The surface this binder covers is the acidic face of a small helical protein, the acyl carrier protein from Eubacteriales, which carries growing fatty acid chains from enzyme to enzyme. Greasy side chains are set among many Asp and Glu residues there, so a binder has to satisfy both oil and negative charge. The binder is a nanobody, a single antibody domain that reaches its target mainly through three loops, CDR1, CDR2 and CDR3. Every structure and every binding effect described here is computed, not measured, and could be wrong.

Target, acyl carrier protein: MTFEKVAQILADYKDMDASEIKLESTFADLGLDSLDTVEIIMNLEDEFGISIEMSEDLKTVADVVALIDEAK
Starting nanobody: QVQLQESGGGLVQPGGSLRLSCAASGSSGIFDVMGWYRQDPGKGRELVALINIRGGKLYAGSVKGRFTISRDNAKNTVYLEMSSLKPEDTAVYYCNAWRRTYDGDEEEFWGQGTQVTVSS

Predicted structure:
Amino acid sequence: MTFEKVAQILADYKDMDASEIKLESTFADLGLDSLDTVEIIMNLEDEFGISIEMSEDLKTVADVVALIDEAK
Amino acid sequence: QVQLQESGGGLVQPGGSLRLSCAASGSSGIFDVMGWYRQDPGKGRELVALINIRGGKLYAGSVKGRFTISRDNAKNTVYLEMSSLKPEDTAVYYCNAWRRTYDGDEEEFWGQGTQVTVSS
Repeated sequence: MTFEKVAQILADYKDMDASEIKLESTFADLGLDSLDTVEIIMNLEDEFGISIEMSEDLKTVADVVALIDEAK
Repeated sequence: QVQLQESGGGLVQPGGSLRLSCAASGSSGIFDVMGWYRQDPGKGRELVALINIRGGKLYAGSVKGRFTISRDNAKNTVYLEMSSLKPEDTAVYYCNAWRRTYDGDEEEFWGQGTQVTVSS
């Protein structure tokens, strides 16, 4: 559920198919730069109604899903 | 040439408040994201707060509830209202602005920094 919502938000942002996004996908693999990452984190905070701590350790979709699940 | 100029730093007692401002000059356009980072001596810069064109905001957990970011797009200026200041908020605060170029790349700009000191 968390992954599926995150994958859909990423897919909408990059105008790609959500099925192309995996937990192990890195933001670099998805073609997301630092500005993209900031905008996506803001969108995720709005979607889940939470605070997401940005760090240089956020590299994969799984990292983001874990942060969201922790913040719930 | 884009230049970011910070103001509003200073010395304050714990529990006090400060308001930082950063005005951008030399830019014909609005930045996609503006915000603030801070740095203690001998450490890397850490995110404090960011705000996008639409007013979406992102805060570091350590400042959420105490700091408020805002922007005035007409003045190309970003603000940070800091309250309930703690000694651990002591740092040089850097203004940061980002925009996406036509070809899809990002441009990032930094101010020179303003010192905030919260006395213990």

Residues are numbered sequentially along each chain. In the starting model, the nanobody's CDR3 sits over the target's Asp33, Ser34, Leu35 and Asp36. Trp98 packs against Ser34 and Leu35, Arg100 forms salt bridges with Asp33 and Asp36, and Glu106 hydrogen-bonds to the backbone of Leu35 despite lying near the like-charged Asp33. CDR1 adds Asp32 and Val33 against Leu35. CDR2 runs along the next helix: Leu50 meets Val38, Asn52 and Arg54 engage Glu39, and Leu58 packs among Ile41, Met42 and Met54. Framework residues Leu47, Gly61 and Lys64 reach the loop from Ser51 to Met54.

Each variant below is compared with the incumbent, the best design so far. A variant predicted to be better takes over that role, and its mutations are carried forward.

## Variant 1: L50R and G56Q

This variant changes two CDR2 positions, and its predicted affinity decreases sharply, so the starting design remains the incumbent. Leu50 packs on the target's Val38, while Gly56 only grazes Met42. With Arg50 and Gln56 the model no longer settles on a reliable placement, so there are no new contacts to read. A plausible reason is that a charged Arg is a poor replacement for Leu against greasy Val38, though the two mutations are not separated.

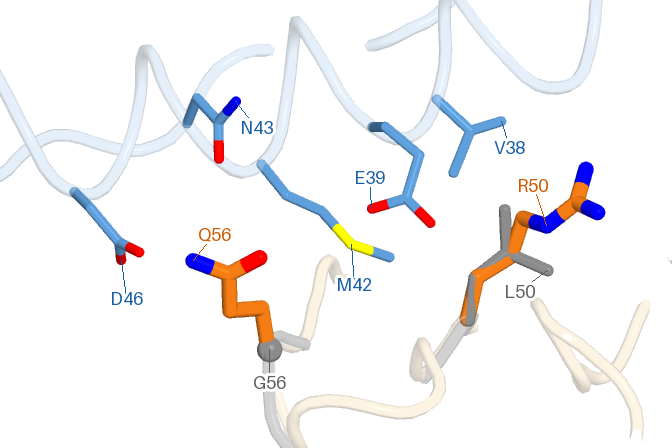
L50R and G56Q laid onto the earlier design's pose, with the old side chains in gray, the new ones in orange and the target's Val38, Glu39, Met42, Asn43 and Asp46 in blue. In every panel, a dashed line is a polar contact in that particular model; the text goes by what most predictions agree on, which may be fewer bonds.

## Variant 2: R99E and G104K

Two CDR3 mutations together leave predicted binding about where it was, and the incumbent stays. Arg99 has only marginal contact with the target's Leu35, and Glu99 has no more. Position 104 is similar, brushing Asp33 as either Gly or Lys. Nearby, the binder's Glu106 picks up a hydrogen bond to Ser34 and packing on Leu35, without a clear predicted benefit. The likely reading is that neither altered side chain carries much of the interface.

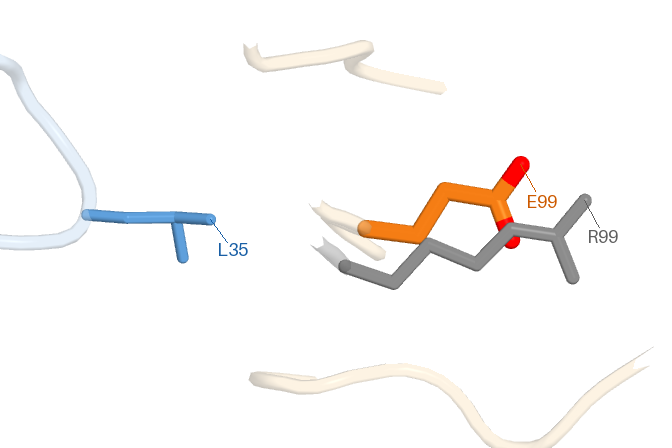
R99E beside the target's Leu35.

## Variant 3: L58P

This single CDR2 mutation is predicted to weaken binding severely, and it is not kept. Leu58 fills a greasy patch made by the target's Ile41, Met42 and Met54. With Pro58, the predicted complex loses any dependable arrangement. Pro is smaller than Leu and stiffens the backbone, which probably costs both packing and loop shape.

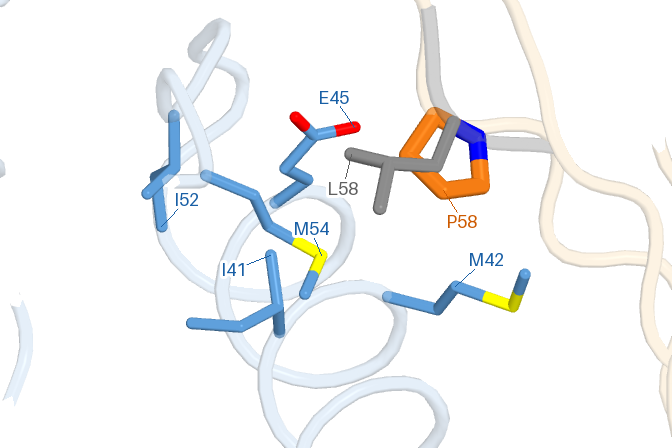
L58P laid onto the earlier design's pose, with the target's Ile41, Met42, Glu45, Ile52 and Met54.

## Variant 4: W98M

Exchanging this CDR3 Trp for Met is predicted to strengthen binding, and W98M becomes part of the incumbent. Trp98 packs on the target's Ser34 and Leu35; Met98 keeps only the Leu35 contact. The contact list therefore gets shorter while the prediction improves, so contacts alone do not explain the gain. Perhaps a slimmer, flexible greasy side chain simply suits Leu35 better than a bulky aromatic one.

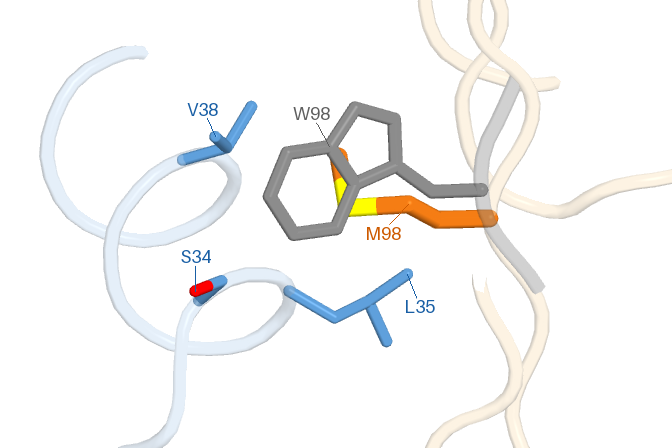
W98M beside the target's Ser34, Leu35 and Val38.

## Variant 5: N52Q

The predicted effect of this CDR2 mutation is negative, and Asn52 is retained. Asn52 hydrogen-bonds to the target's Glu39 and packs on both Glu39 and Met42. Gln52 carries the same amide group on a longer chain, yet keeps only the Met42 packing. Contacts in CDR1 go too: Asp32 no longer packs on Leu35, nor Val33 on Val38. The extra length probably spoils the fit to Glu39.

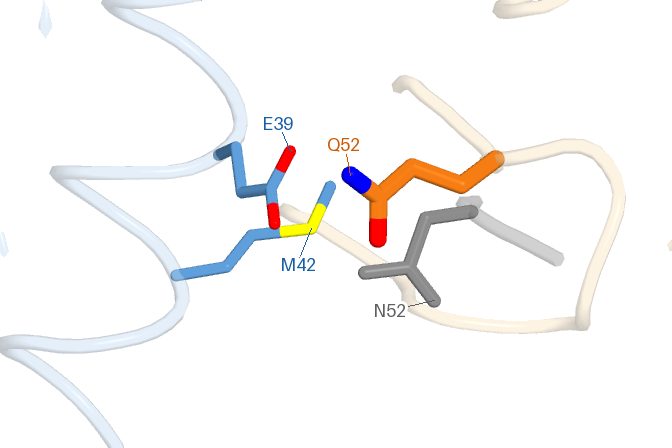
N52Q beside the target's Glu39 and Met42.

## Variant 6: I53S

Here the prediction hardly moves, and the incumbent is unchanged. Ile53 is in CDR2, but it has no lasting contact with the target, and Ser53 has none either. Swapping a greasy side chain for a small polar one probably matters little where the target is out of reach.

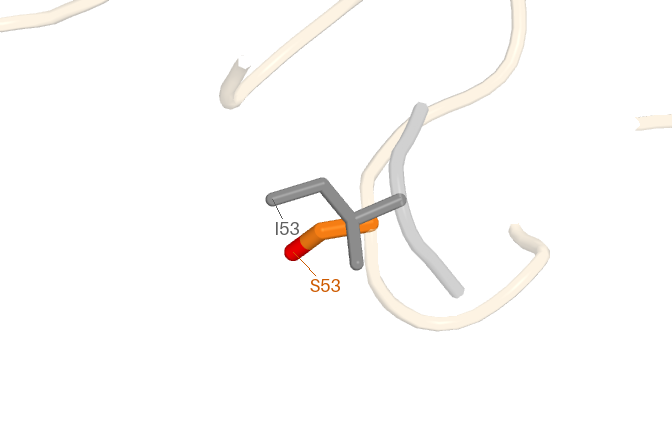
I53S, with no target residue close enough to be drawn.

## Variant 7: R100P and E106G

This pair of CDR3 mutations is predicted to destabilize the complex badly, so both are dropped. Arg100 forms salt bridges with the target's Asp33 and Asp36 and packs on Leu35. Glu106 packs on Asp33 and Ser34 and hydrogen-bonds to the backbone of Ser34 and Leu35, although its charge matches that of nearby Asp33. With Pro100 and Gly106, no trustworthy docking emerges. Losing a positive charge that faces two Asp residues is a likely contributor, but this variant cannot divide the blame.

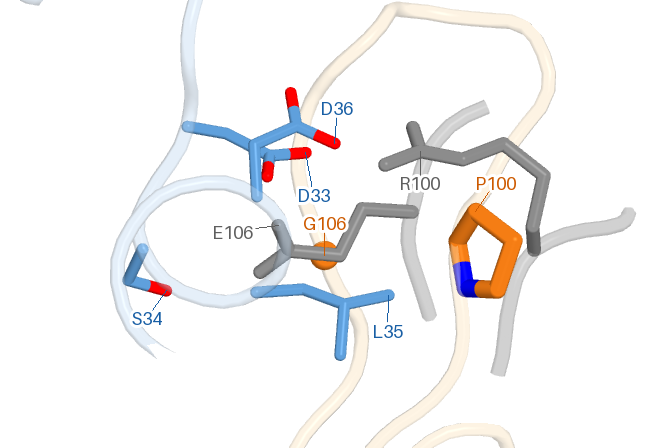
R100P and E106G beside the target's Asp33, Ser34, Leu35 and Asp36.

## Variant 8: R54D and L58E

Predicted affinity decreases when these two CDR2 residues both become acidic, and the incumbent holds. Arg54 makes a salt bridge with the target's Glu39; Asp54 makes no steady contact. Leu58 packs on Ile41, Met42 and Met54, whereas Glu58 keeps only Met54 and lies close to the like-charged Glu45. Added negative charge is probably unwelcome on such an acidic surface, though the share of each mutation is unknown.

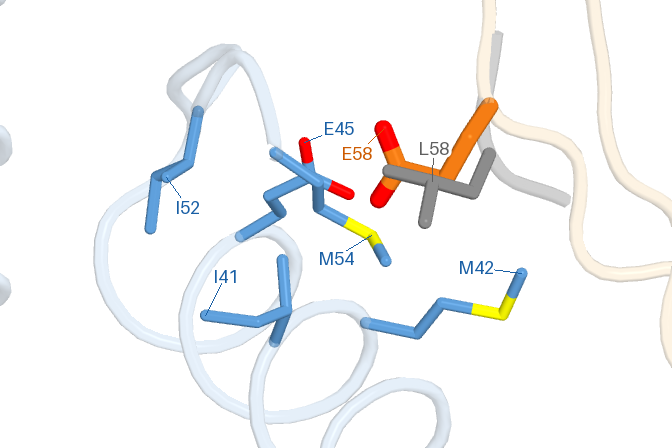
L58E beside the target's Ile41, Met42, Glu45, Ile52 and Met54.

## Variant 9: V33M and L58Y

Together, a CDR1 mutation and a CDR2 mutation are predicted to stabilize the complex, and both join the incumbent. Val33 packs on the target's Leu35 and Val38; the longer Met33 also reaches Glu39 and Met42. Tyr58 keeps Leu58's packing on Ile41, Met42 and Met54, adds Glu45, and hydrogen-bonds to the backbone of Ile52 and Met54. Broader packing may account for the improvement, but the pair does not show which mutation supplies it.

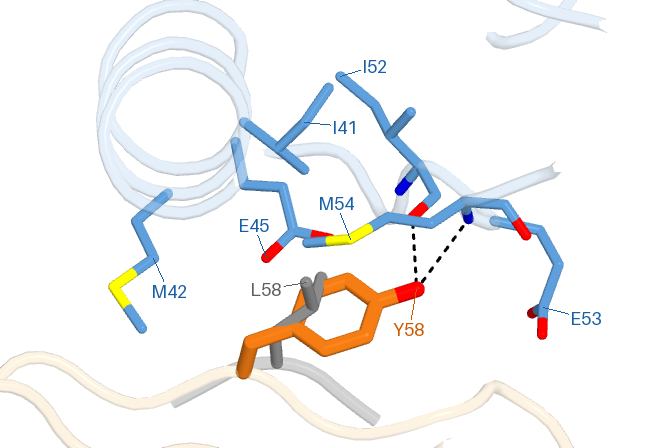
L58Y beside the target's Ile41, Met42, Glu45, Ile52, Glu53 and Met54.

## Variant 10: L50Y and G56K

The predicted effect of this CDR2 pair is positive, and the incumbent now carries both mutations. Tyr50 packs on the target's Val38, just as Leu50 does. The larger change is at position 56: Gly56 barely meets Met42, while Lys56 packs on Met42 and Asp46, hydrogen-bonds to Asn43 and forms a salt bridge with Asp46. Met98 also regains packing on Ser34. A positive charge opposite Asp46 is a reasonable explanation, although L50Y may contribute.

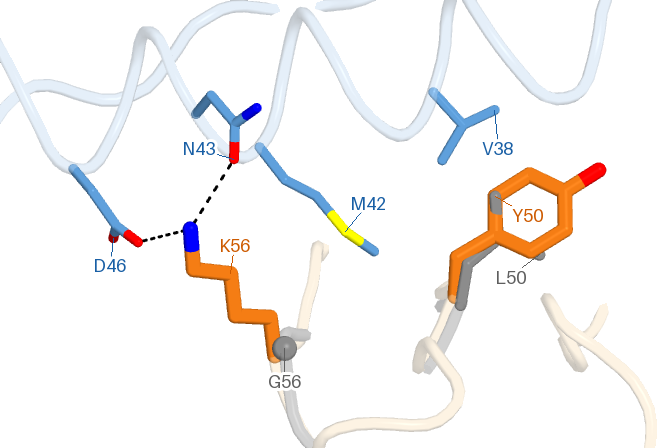
L50Y and G56K beside the target's Val38, Met42, Asn43 and Asp46.

## Variant 11: M98W and R99Y

Placing two aromatic residues side by side in CDR3 is predicted to weaken binding greatly, and neither is kept. In the incumbent, Met98 packs on the target's Ser34 and Leu35, with Arg99 just touching Leu35. The model finds no convincing placement for the variant with Trp98 and Tyr99. Two bulky neighbors may crowd this part of the interface, but their effects are not separated.

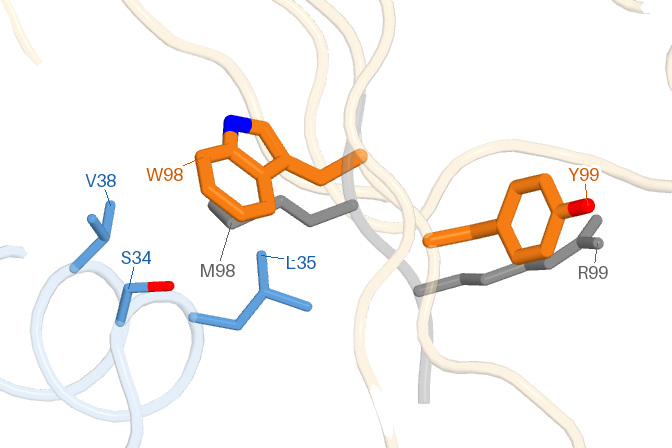
M98W and R99Y beside the target's Ser34, Leu35 and Val38.

## Variant 12: Y58L and E106A

With one mutation in CDR2 and one in CDR3, predicted affinity stays roughly level, and the incumbent is kept. Leu58 retains Tyr58's packing on the target's Ile41, Met42, Glu45 and Met54 but gives up the hydrogen bonds to the backbone of Ile52 and Met54. Ala106 loses Glu106's packing and hydrogen bonds, leaving faint contact with Asp33 and Leu35. Removing Glu106 also removes a negative charge near Asp33, which may offset those losses.

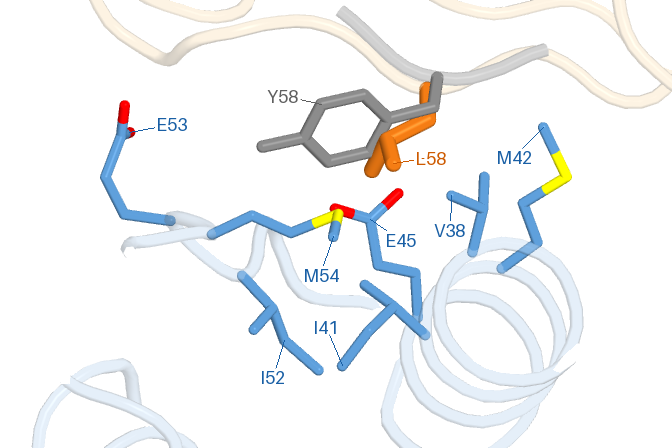
Y58L beside the target's Val38, Ile41, Met42, Glu45, Ile52, Glu53 and Met54.

## Variant 13: R99I

This lone CDR3 mutation comes with a steep predicted loss of affinity, and Arg99 stays. Both Arg99 and Ile99 make only slight contact with the target's Leu35, so the contacts do not explain the size of the drop.

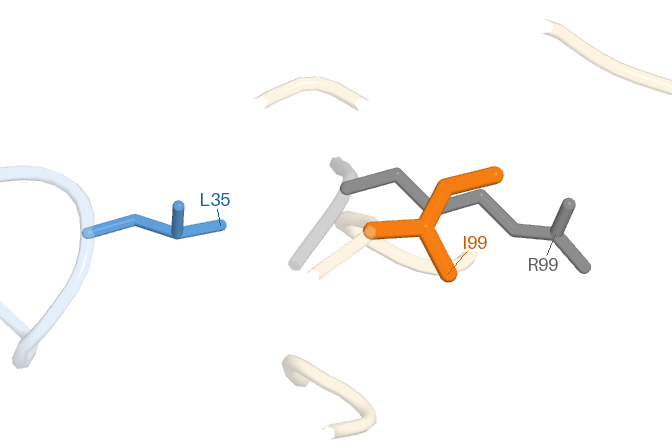
R99I beside the target's Leu35.

## Variant 14: R54N

Neutralizing this CDR2 Arg brings no clear change in predicted binding, and the incumbent remains. Arg54 forms a salt bridge with the target's Glu39, while Asn54 has no steady contact. That salt bridge probably adds little on balance, perhaps because it is exposed to water.

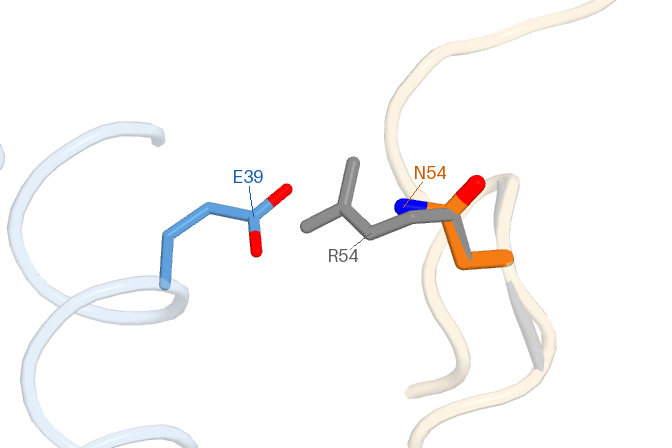
R54N beside the target's Glu39.

## Variant 15: N52K and R99Y

Combining a CDR2 mutation with a CDR3 mutation is predicted to be strongly destabilizing, so the incumbent does not change. Asn52 hydrogen-bonds to the target's Glu39 and packs on it and Met42; Arg99 merely skims Leu35. With Lys52 and Tyr99, the predicted pose is too uncertain to interpret. Lys has the right charge for Glu39, but its length may not fit where Asn does, and R99Y could be equally responsible.

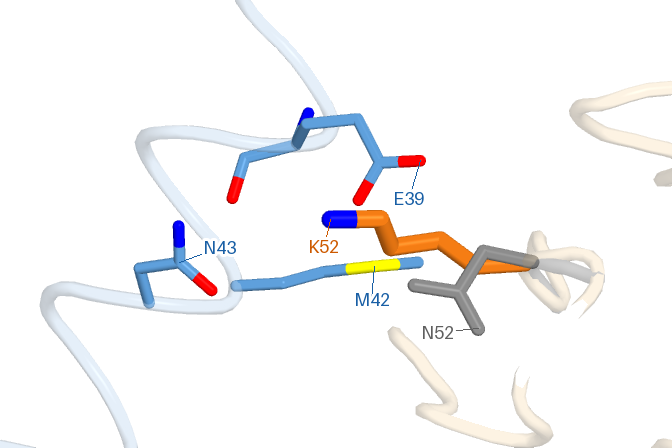
N52K laid onto the earlier design's pose, with the target's Glu39, Met42 and Asn43.

## Variant 16: Y58L

Tested alone, this CDR2 mutation leaves the prediction essentially flat, and Tyr58 is retained. Leu58 packs on the target's Ile41, Met42, Glu45 and Met54, as Tyr58 does, but lacks the hydrogen bonds to the backbone of Ile52 and Met54. Shared greasy packing probably matters more here than those hydrogen bonds.

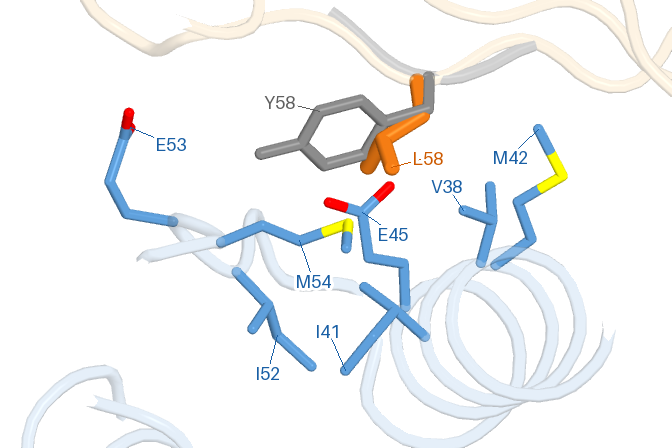
Y58L beside the target's Val38, Ile41, Met42, Glu45, Ile52, Glu53 and Met54.

## Variant 17: Y58V

At the same position, Val is predicted to weaken binding drastically, and the incumbent stands. Val58 packs only on the target's Met42 and Met54, losing Ile41, Glu45 and both side-chain hydrogen bonds. The neighboring Tyr59 gains a backbone hydrogen bond with Met54, but Gly61 loses its own to Glu53. Val is probably too short to fill the space that Leu or Tyr can occupy.

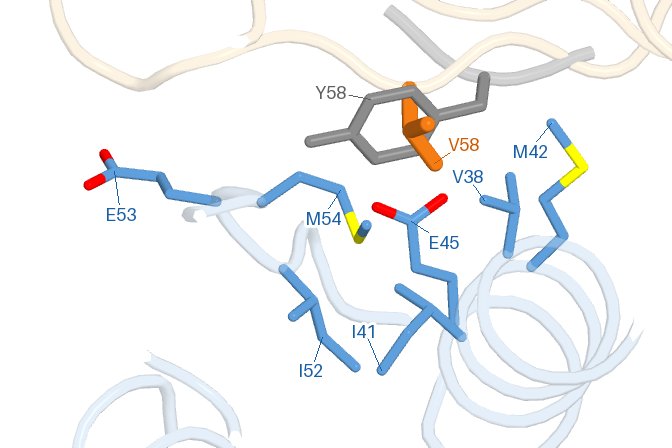
Y58V beside the target's Val38, Ile41, Met42, Glu45, Ile52, Glu53 and Met54.

## The final design

The best design is the incumbent from variant 10. It carries V33M, L50Y, G56K, L58Y and W98M, and its predicted affinity is far better than that of the starting nanobody.

Final nanobody: QVQLQESGGGLVQPGGSLRLSCAASGSSGIFDMMGWYRQDPGKGRELVAYINIRGKKYYAGSVKGRFTISRDNAKNTVYLEMSSLKPEDTAVYYCNAMRRTYDGDEEEFWGQGTQVTVSS

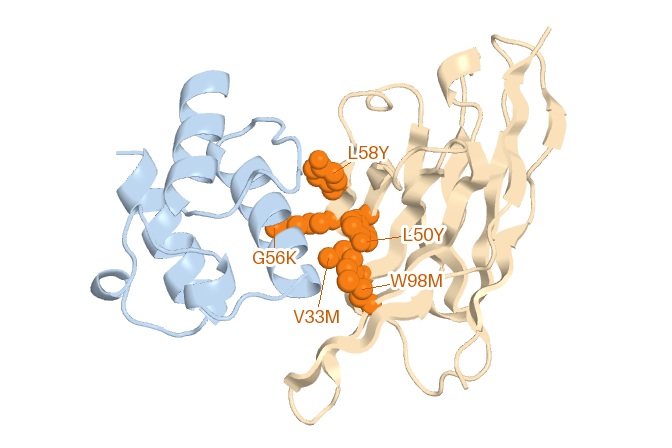
The whole final complex, with the target in pale blue, the binder in pale orange and the side chains that differ from the start as orange spheres.

## What this target wants from a binder

The predictions favor greasy side chains of the right size, with positive charge placed beside the acids. Position 58 gives the clearest lesson: Leu and Tyr perform alike in the later design, while Val and Pro fare far worse. It needs a side chain large enough to cover Ile41, Met42 and Met54. At position 98, Met is favored over Trp against Leu35. Met33 and Tyr50 belong to successful pairs, so their individual value is likely but unproven.

Among the polar positions, Asn52 looks finely fitted to Glu39: Gln is worse, and Lys fails alongside R99Y. Lys56 is a promising partner for Asp46, and Arg100 suits Asp33 and Asp36, though neither was tested alone. Arg54 appears replaceable by Asn, and Glu106 tolerates Ala when paired with Y58L.

The predictions advise against Pro at 58, against Ile at 99 for reasons the contacts leave open, and against putting acids at 54 and 58 together. Arg at 50 and aromatic Tyr at 99 also deserve caution, since they appear only in failed combinations.